# Side-chain replacements in a nanobody designed against 2'-5' RNA ligase

The target is a 2'-5' RNA ligase from Actinomycetes, possibly a single domain of the protein. The binding site spans helices, strands and adjoining loops, and mixes acidic side chains with patches of nonpolar surface.

Target sequence: MRTVGVSIAVPEPYFSQLREMRRAAGDPQADAVPPHVTLMPPTEVADGLIPAFTTHLHDVARDFAPFDMILRGTGTFRPTSPVVFVQLAQGVDSCEQLESAVRSGPIGRDLEFRYHPHVTIAHHVDDGALTHAFEVNKHYEAAFTVSEFHLYFQEDDGVWSPVEAFPLQG

Starting nanobody (VHH) sequence: QVQLVESGGGLVRTGGSLRLSCAASGSIFWEGLRKWYRQAPGLQREWIATIAGYDFIWYASSVEGRFTGSRENEETVYLYLNNLEPEDTAVYYCEVLSFYKFRRYWGQGTQVTVSS

In silico complex, binder last:
């Protein structure tokens, strides 16, 4: 068994900017989790299924074209979840389709909540820190082309290490 | 390219102490995590400590309370090994995990031998 995740990484210079927002919020995960849009949340997978899952991810990447993403402004899942994030202003439909495709392979999942693509910038911090992160970053904007997504494994120290990139070729 | 050099290993008696160092050069240090692993003969490599920036340092349960990590600067981190026991005998490795280009960099390791 190992814990896997699938996500879209945010490129530079936005990678560094978003990570610094998370550090400034005091989030202990700022250096263990790179800035990303989740396609598959942490999921335990039997080691024997990893090759089939990897093949599925290549198939997904083959069928989807690169697309533009715009990050703009902050949101929060409070009171349901103590999270502040940067919202997607563009690319939501593409992320929804990718998420659905990723979830429809050998590692299937039923969702507990409707999928809402976002970039987390504060979690595991108190309510005051969440509000501060929300307010100080509310005018943030980034724009880039999504041309790939990534498979990550969670290491023994809790750090998410990248394993493989899956270029979008559709 | 990142290059890593571990040093500070040696022969020490049970209950003794050592300071290991790991110096990294060449590339983007600030973007990567610095980790310590060890590998005893015939065993799998074991994670023991992770240093993220200057403020977050955490340990495997097997060494917590006896080993202490620190960062001197962007290039150099230390691992202080205290109250050493024969079971701590291993080659100790430093790793940099770079999120850029999905690269892991390892040093050649430094031998720690704890005698009874």

Numbering is sequential along each chain and follows no antibody scheme. All structures and binding effects described here are computed rather than measured. Each variant is made from the running best, initially the starting design, and compared with it.

## CDR3 and the target's strands

The first variant changes binder phenylalanine 102 to arginine. In CDR3, the phenylalanine lies against target His150, Pro162, Val163, Glu164 and Ala165. This replacement should make binding weaker. The variant cannot be placed reliably on the target, so its contacts are unknown. A flexible, charged side chain may be a poor substitute for a ring on this partly nonpolar surface.

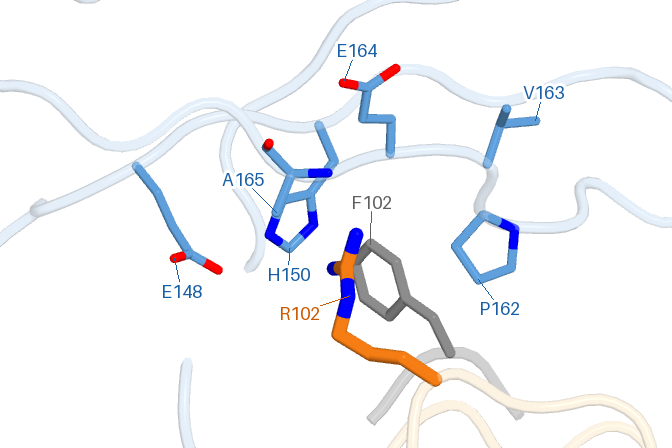
Phenylalanine 102 to arginine, laid onto the earlier pose, with the old side chain gray, the new one orange, and target residues including His150 and Pro162 blue. Throughout, dashed lines are the polar contacts of just the one model drawn; a bond that most other predictions lack is treated as absent in the text.

Also in CDR3, binder leucine 97 to valine alters a residue resting against target Ser161. The likely result is worse binding. No dependable pose emerges, but the shorter valine plausibly fails to reach the strand.

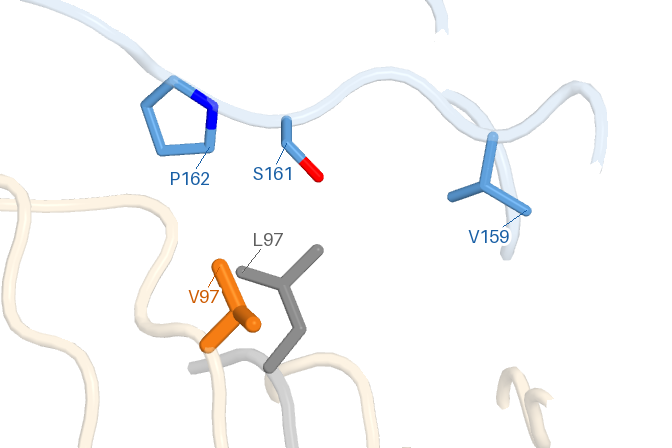
Leucine 97 to valine, beside target Val159, Ser161 and Pro162.

## The CDR loops across helices and strands

Binder alanine 52 to glutamate replaces a CDR2 methyl group that touches target Asp31. With this replacement, predicted binding goes down. The new arrangement is uncertain, although a larger, negative side chain beside an aspartate could cause both crowding and repulsion.

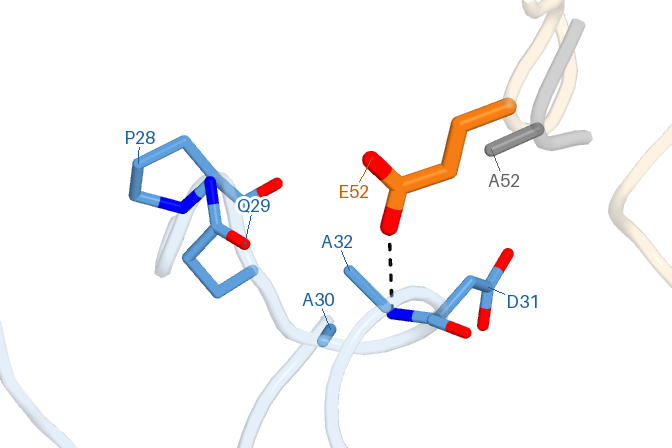
Alanine 52 to glutamate, with the target segment from Pro28 to Ala32.

Binder phenylalanine 99 to serine changes a CDR3 residue that contacts target Phe15, Pro34 and Pro162. Engagement with the target will likely be impaired. The model settles on no clear pose. Serine is probably too small and polar to span these nonpolar residues, which come from a helix, a loop and a strand.

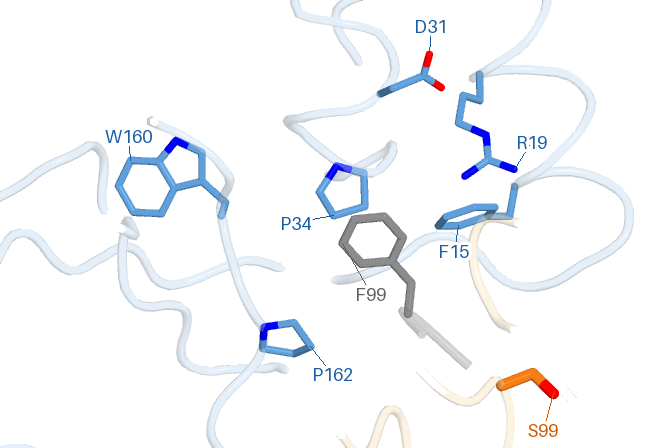
Phenylalanine 99 to serine, laid onto the earlier pose near target Phe15, Pro34 and Pro162.

The next variant combines binder glutamate 31 to tyrosine with phenylalanine 102 to asparagine. Glu31, in CDR1, forms a salt bridge with target Arg19 but sits near the like charge of target Glu12, while binder Phe102 covers target His150 and Pro162 through Ala165. Together the replacements should weaken binding. The new contacts are unresolved, and loss of the salt bridge, the ring or both could be responsible.

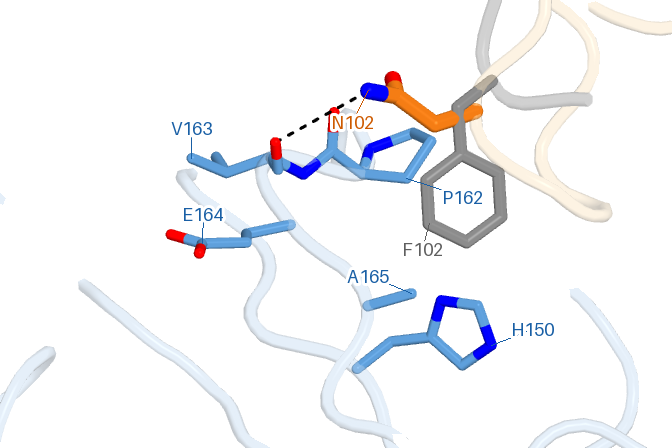
Phenylalanine 102 to asparagine, against target His150 and Pro162 through Ala165.

Binder leucine 33 to glycine removes a CDR1 side chain that leans on target Val159. In short, binding is likely worse. No trustworthy pose is available, but glycine presumably gives up the hydrophobic contact and may loosen the loop.

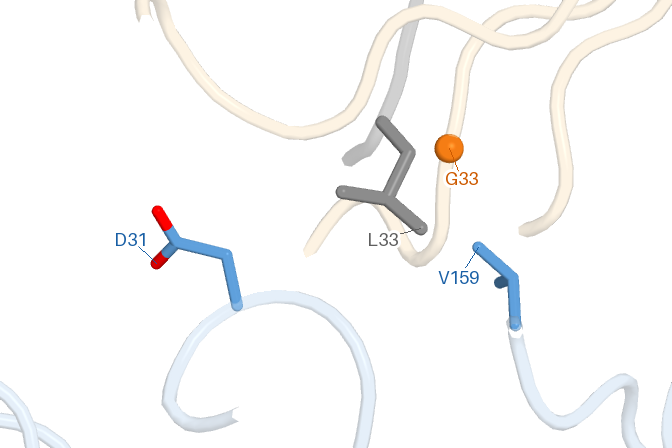
Leucine 33 to glycine, with target Asp31 and Val159.

Binder phenylalanine 102 to threonine returns to the ring lying over target His150 and Pro162 through Ala165. Modelled binding goes down, and the starting design remains the running best. The variant's placement is uncertain. A short, branched side chain probably covers too little of these strands.

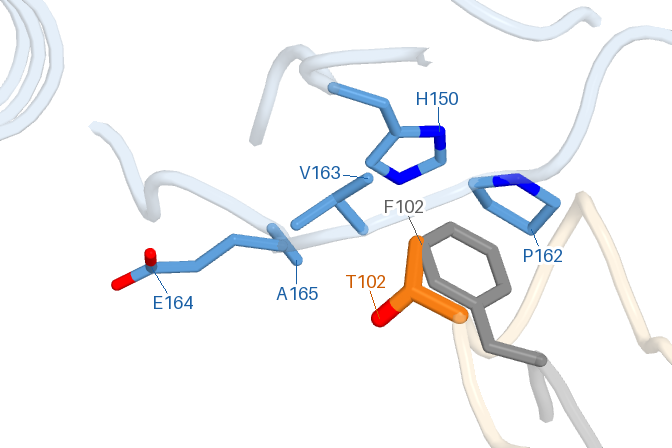
Phenylalanine 102 to threonine, near target His150, Pro162 and Val163.

Another variant pairs binder glutamate 31 to aspartate with tyrosine 54 to serine. Glu31 bridges to target Arg19 close to target Glu12, whereas Tyr54, in CDR2, has no consistent partner. With both replacements, engagement will likely be enhanced, and this variant becomes the running best.

Binder Asp31 now rests on target Phe15, and binder Ser54 hydrogen-bonds to target Asp31. Binder Trp30 gains contact with target Glu12 and Phe15, and binder Tyr100 with target Glu12. The shorter acid may ease repulsion at the cost of the salt bridge, while serine supplies a well-placed hydroxyl, but their contributions cannot be separated.

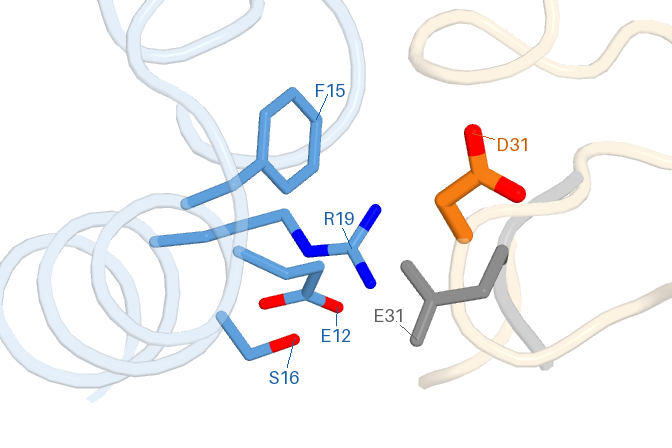
Glutamate 31 to aspartate, among target Glu12, Phe15, Ser16 and Arg19.

Binder leucine 33 to glycine is next combined with tyrosine 100 to glycine. The leucine touches target Val159, and the CDR3 tyrosine touches target Pro11 and Glu12. The prediction is much worse binding. No reliable complex emerges. Removing both side chains probably costs packing and makes two loops more flexible, although the share due to position 100 is unknown.

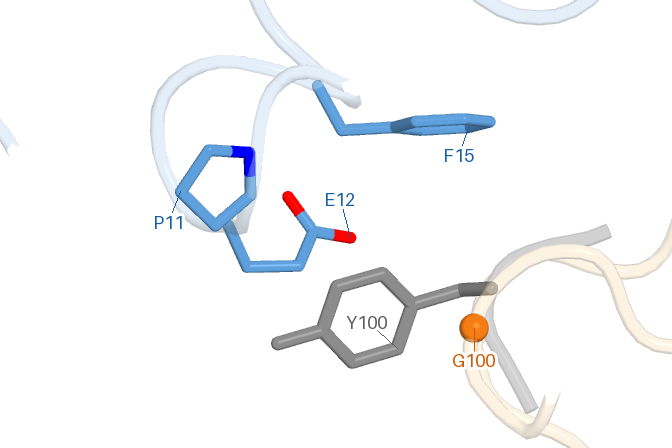
Tyrosine 100 to glycine, beside target Pro11, Glu12 and Phe15.

Binder alanine 52 to glycine removes the methyl group facing target Asp31. Computed binding goes down. Glycine only grazes that aspartate, although binder Leu97 gains contact with target Pro162, and binder Phe102 with target Tyr152 and Ala165. Since glutamate also fares worse here, alanine may offer a useful balance of contact and small size.

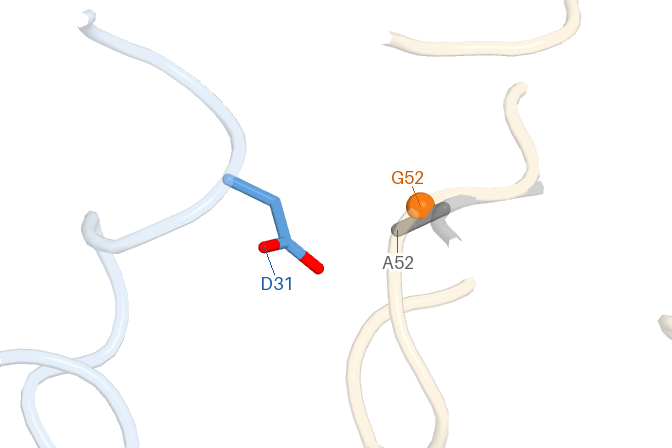
Alanine 52 to glycine, opposite target Asp31.

Binder serine 54 to tyrosine comes together with arginine 104 to threonine. Ser54 hydrogen-bonds to target Asp31, while Arg104, in CDR3, forms a salt bridge with target Glu155 and a hydrogen bond to target Ser161. Engagement will likely be severely impaired. The pose is undetermined, but threonine cannot supply arginine's charge or reach, and tyrosine may forfeit serine's hydrogen bond. Either could account for the decline.

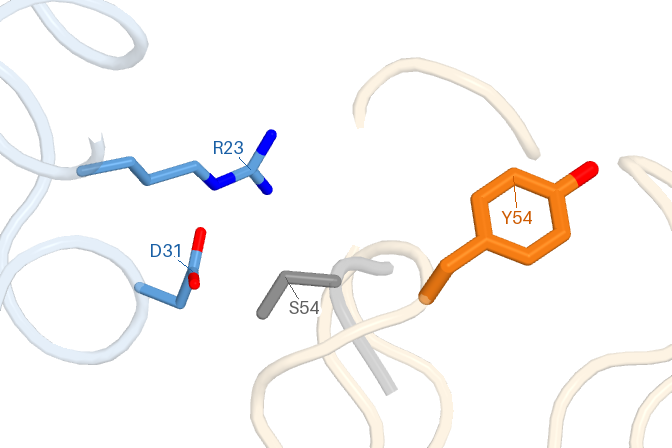
Serine 54 to tyrosine, with target Arg23 and Asp31.

## CDR3 and CDR2 packing surfaces

Binder tyrosine 100 to valine replaces the ring that contacts target Pro11 and Glu12. This single replacement should make binding much tighter, and it is carried forward in the running best.

Val100 sits against target Glu12 and Phe15. Binder Leu97 gains target Pro162, and binder Phe102 gains target Tyr152 and Ala165. Meanwhile, binder Trp30 leaves target Glu12 and Phe15, and binder Thr50 loses its packing against target Asp157. A compact hydrophobic side chain may suit the surface by Phe15 and let CDR3 settle closer to the strands.

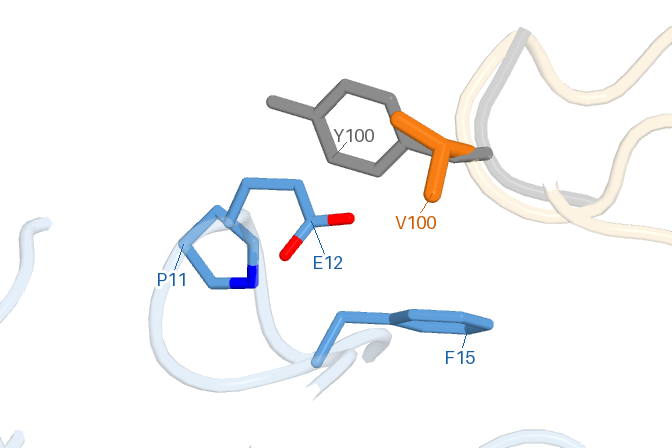
Tyrosine 100 to valine, beside target Pro11, Glu12 and Phe15.

The next variant joins binder alanine 52 to leucine with phenylalanine 102 to valine. Ala52 touches target Asp31, and Phe102 now spans target His150, Tyr152 and Pro162 through Ala165. The pair should make binding much weaker. Its contacts cannot be assigned with confidence. Leucine may crowd the aspartate, and valine, shaped like threonine, may cover too little of the strands, but neither effect is isolated.

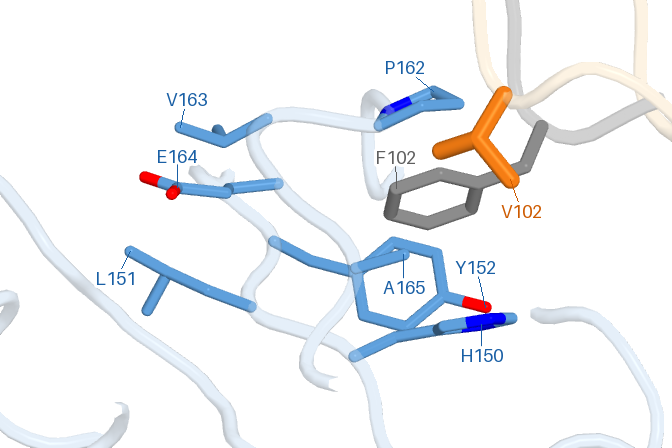
Phenylalanine 102 to valine, laid onto the earlier pose near target His150, Tyr152 and Pro162.

Binder tryptophan 58 to asparagine is paired with serine 98 to tryptophan. Trp58, in CDR2, lies against target Asp157 and hydrogen-bonds to its backbone, while Ser98, in CDR3, only brushes target Pro162. The likely outcome is far worse binding.

Asn58 keeps the hydrogen bond but loses the packing, and Trp98 finds no stable partner. Binder Ser54 loses its bond to target Asp31, and binder Asp31 trades a backbone hydrogen bond with target Arg19 for a salt bridge. Binder Phe99 shifts from target Val159 to Pro162, and binder Thr50 regains packing with target Asp157. The ring at position 58 may matter beyond its hydrogen bond, or bulk at position 98 may disturb CDR3.

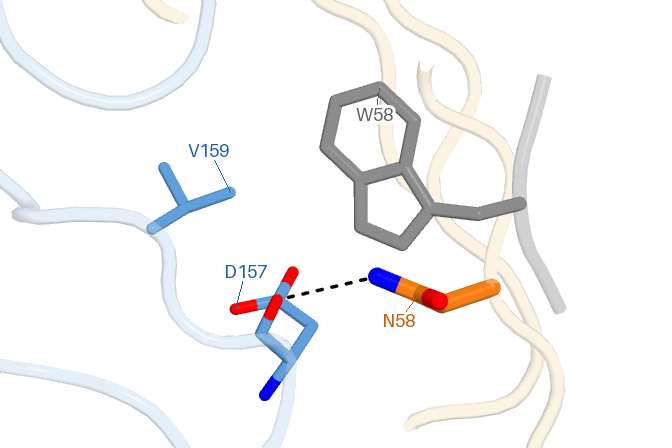
Tryptophan 58 to asparagine, with target Asp157 and Val159.

Binder phenylalanine 102 to glutamine again replaces the ring covering target His150, Tyr152 and Pro162 through Ala165. Predicted binding stays about level, and the running best keeps phenylalanine.

Gln102 still contacts target His150 and Pro162 and hydrogen-bonds to target Tyr152, while binder Trp30 gains a backbone hydrogen bond with target Arg19. These bonds may offset the smaller footprint, so a ring appears dispensable in this design. Glutamine is longer than threonine and lacks arginine's charge, which could explain the difference, although those replacements were made in the starting design.

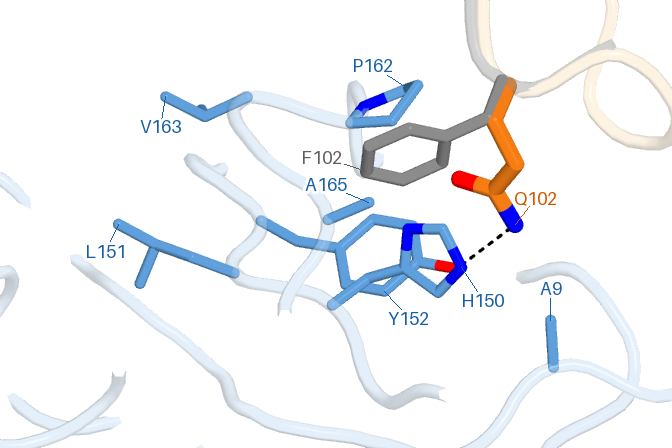
Phenylalanine 102 to glutamine, among target His150, Tyr152 and Pro162.

## CDR1 and CDR2 beside the helices

In CDR1, binder phenylalanine 29 to serine is combined with tryptophan 30 to aspartate. Neither aromatic residue holds a steady target contact in the running best. Engagement will likely be enhanced, and both replacements are carried forward.

Ser29 has no consistent partner, and Asp30 makes only marginal contact with target Arg19. Elsewhere, binder Lys35 and Thr50 gain packing against target Asp157. An acid near Arg19 may be favorable, but the local contacts do not clearly explain the gain, and neither replacement can be credited alone.

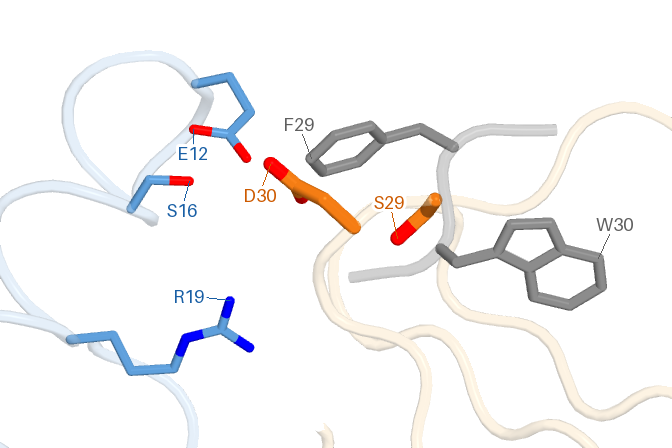
Tryptophan 30 to aspartate and phenylalanine 29 to serine, with target Glu12, Ser16 and Arg19.

Binder alanine 52 to glycine recurs in this new background, where the alanine still touches target Asp31. The replacement should make binding weaker, and it is not kept.

Gly52 hardly reaches the aspartate. Binder Gly53 gains a backbone hydrogen bond to target Asp31, and binder Phe99 gains contact with target Ala32. However, binder Lys35 loses packing with target Asp157, and binder Trp58 loses both its bond to that residue's backbone and its contact with target Val159. The methyl group may help hold the surrounding interface in position.

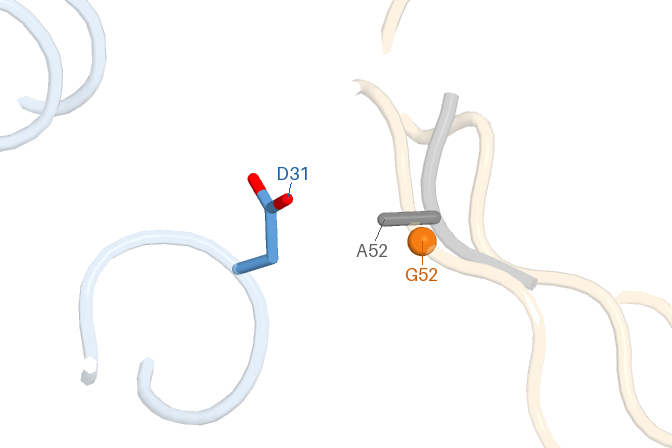
Alanine 52 to glycine, next to target Asp31.

## The whole interface

The best design overall carries phenylalanine 29 to serine, tryptophan 30 to aspartate, glutamate 31 to aspartate, tyrosine 54 to serine and tyrosine 100 to valine. It is predicted to bind far better than the starting design, and its interface is modelled with confidence.

Final sequence: QVQLVESGGGLVRTGGSLRLSCAASGSISDDGLRKWYRQAPGLQREWIATIAGSDFIWYASSVEGRFTGSRENEETVYLYLNNLEPEDTAVYYCEVLSFVKFRRYWGQGTQVTVSS

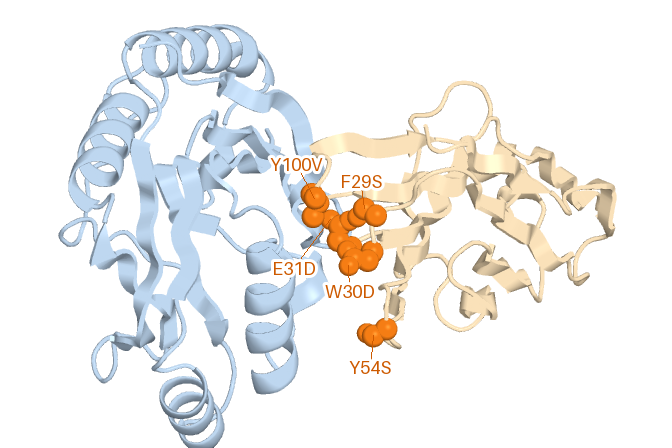
The whole final complex, with the target pale blue, the binder pale orange, and side chains that differ from the start as orange spheres.

The predictions favor a largely hydrophobic CDR3 spanning the target's helix and strands. Binder Leu97 reaches target Ser161 and Pro162, binder Phe99 covers target Phe15, Pro34 and Val159, and a compact valine at binder position 100 meets target Glu12 and Phe15. Binder position 102 suits phenylalanine, or about equally a glutamine that bonds to target Tyr152.

The favored designs also complement the target's acidic stretch. Binder Lys35 and Arg104 form salt bridges with target Asp157 and Glu155, respectively. Binder Thr50 and Trp58 hydrogen-bond to target Asp157, framework Trp47 lies against target Asp156 and Asp157, and binder Leu33 covers target Val159. Of these, only Leu33 is tested alone.

Near the helices, the predictions favor alanine at binder position 52 and small polar residues at 29, 30, 31 and 54. The evidence for those four comes from paired replacements, and the Ser54 hydrogen bond is not among the final contacts. The predictions argue against glycine at binder positions 33 or 52, glutamate at 52, smaller side chains at 97 or 99, and arginine or threonine at 102.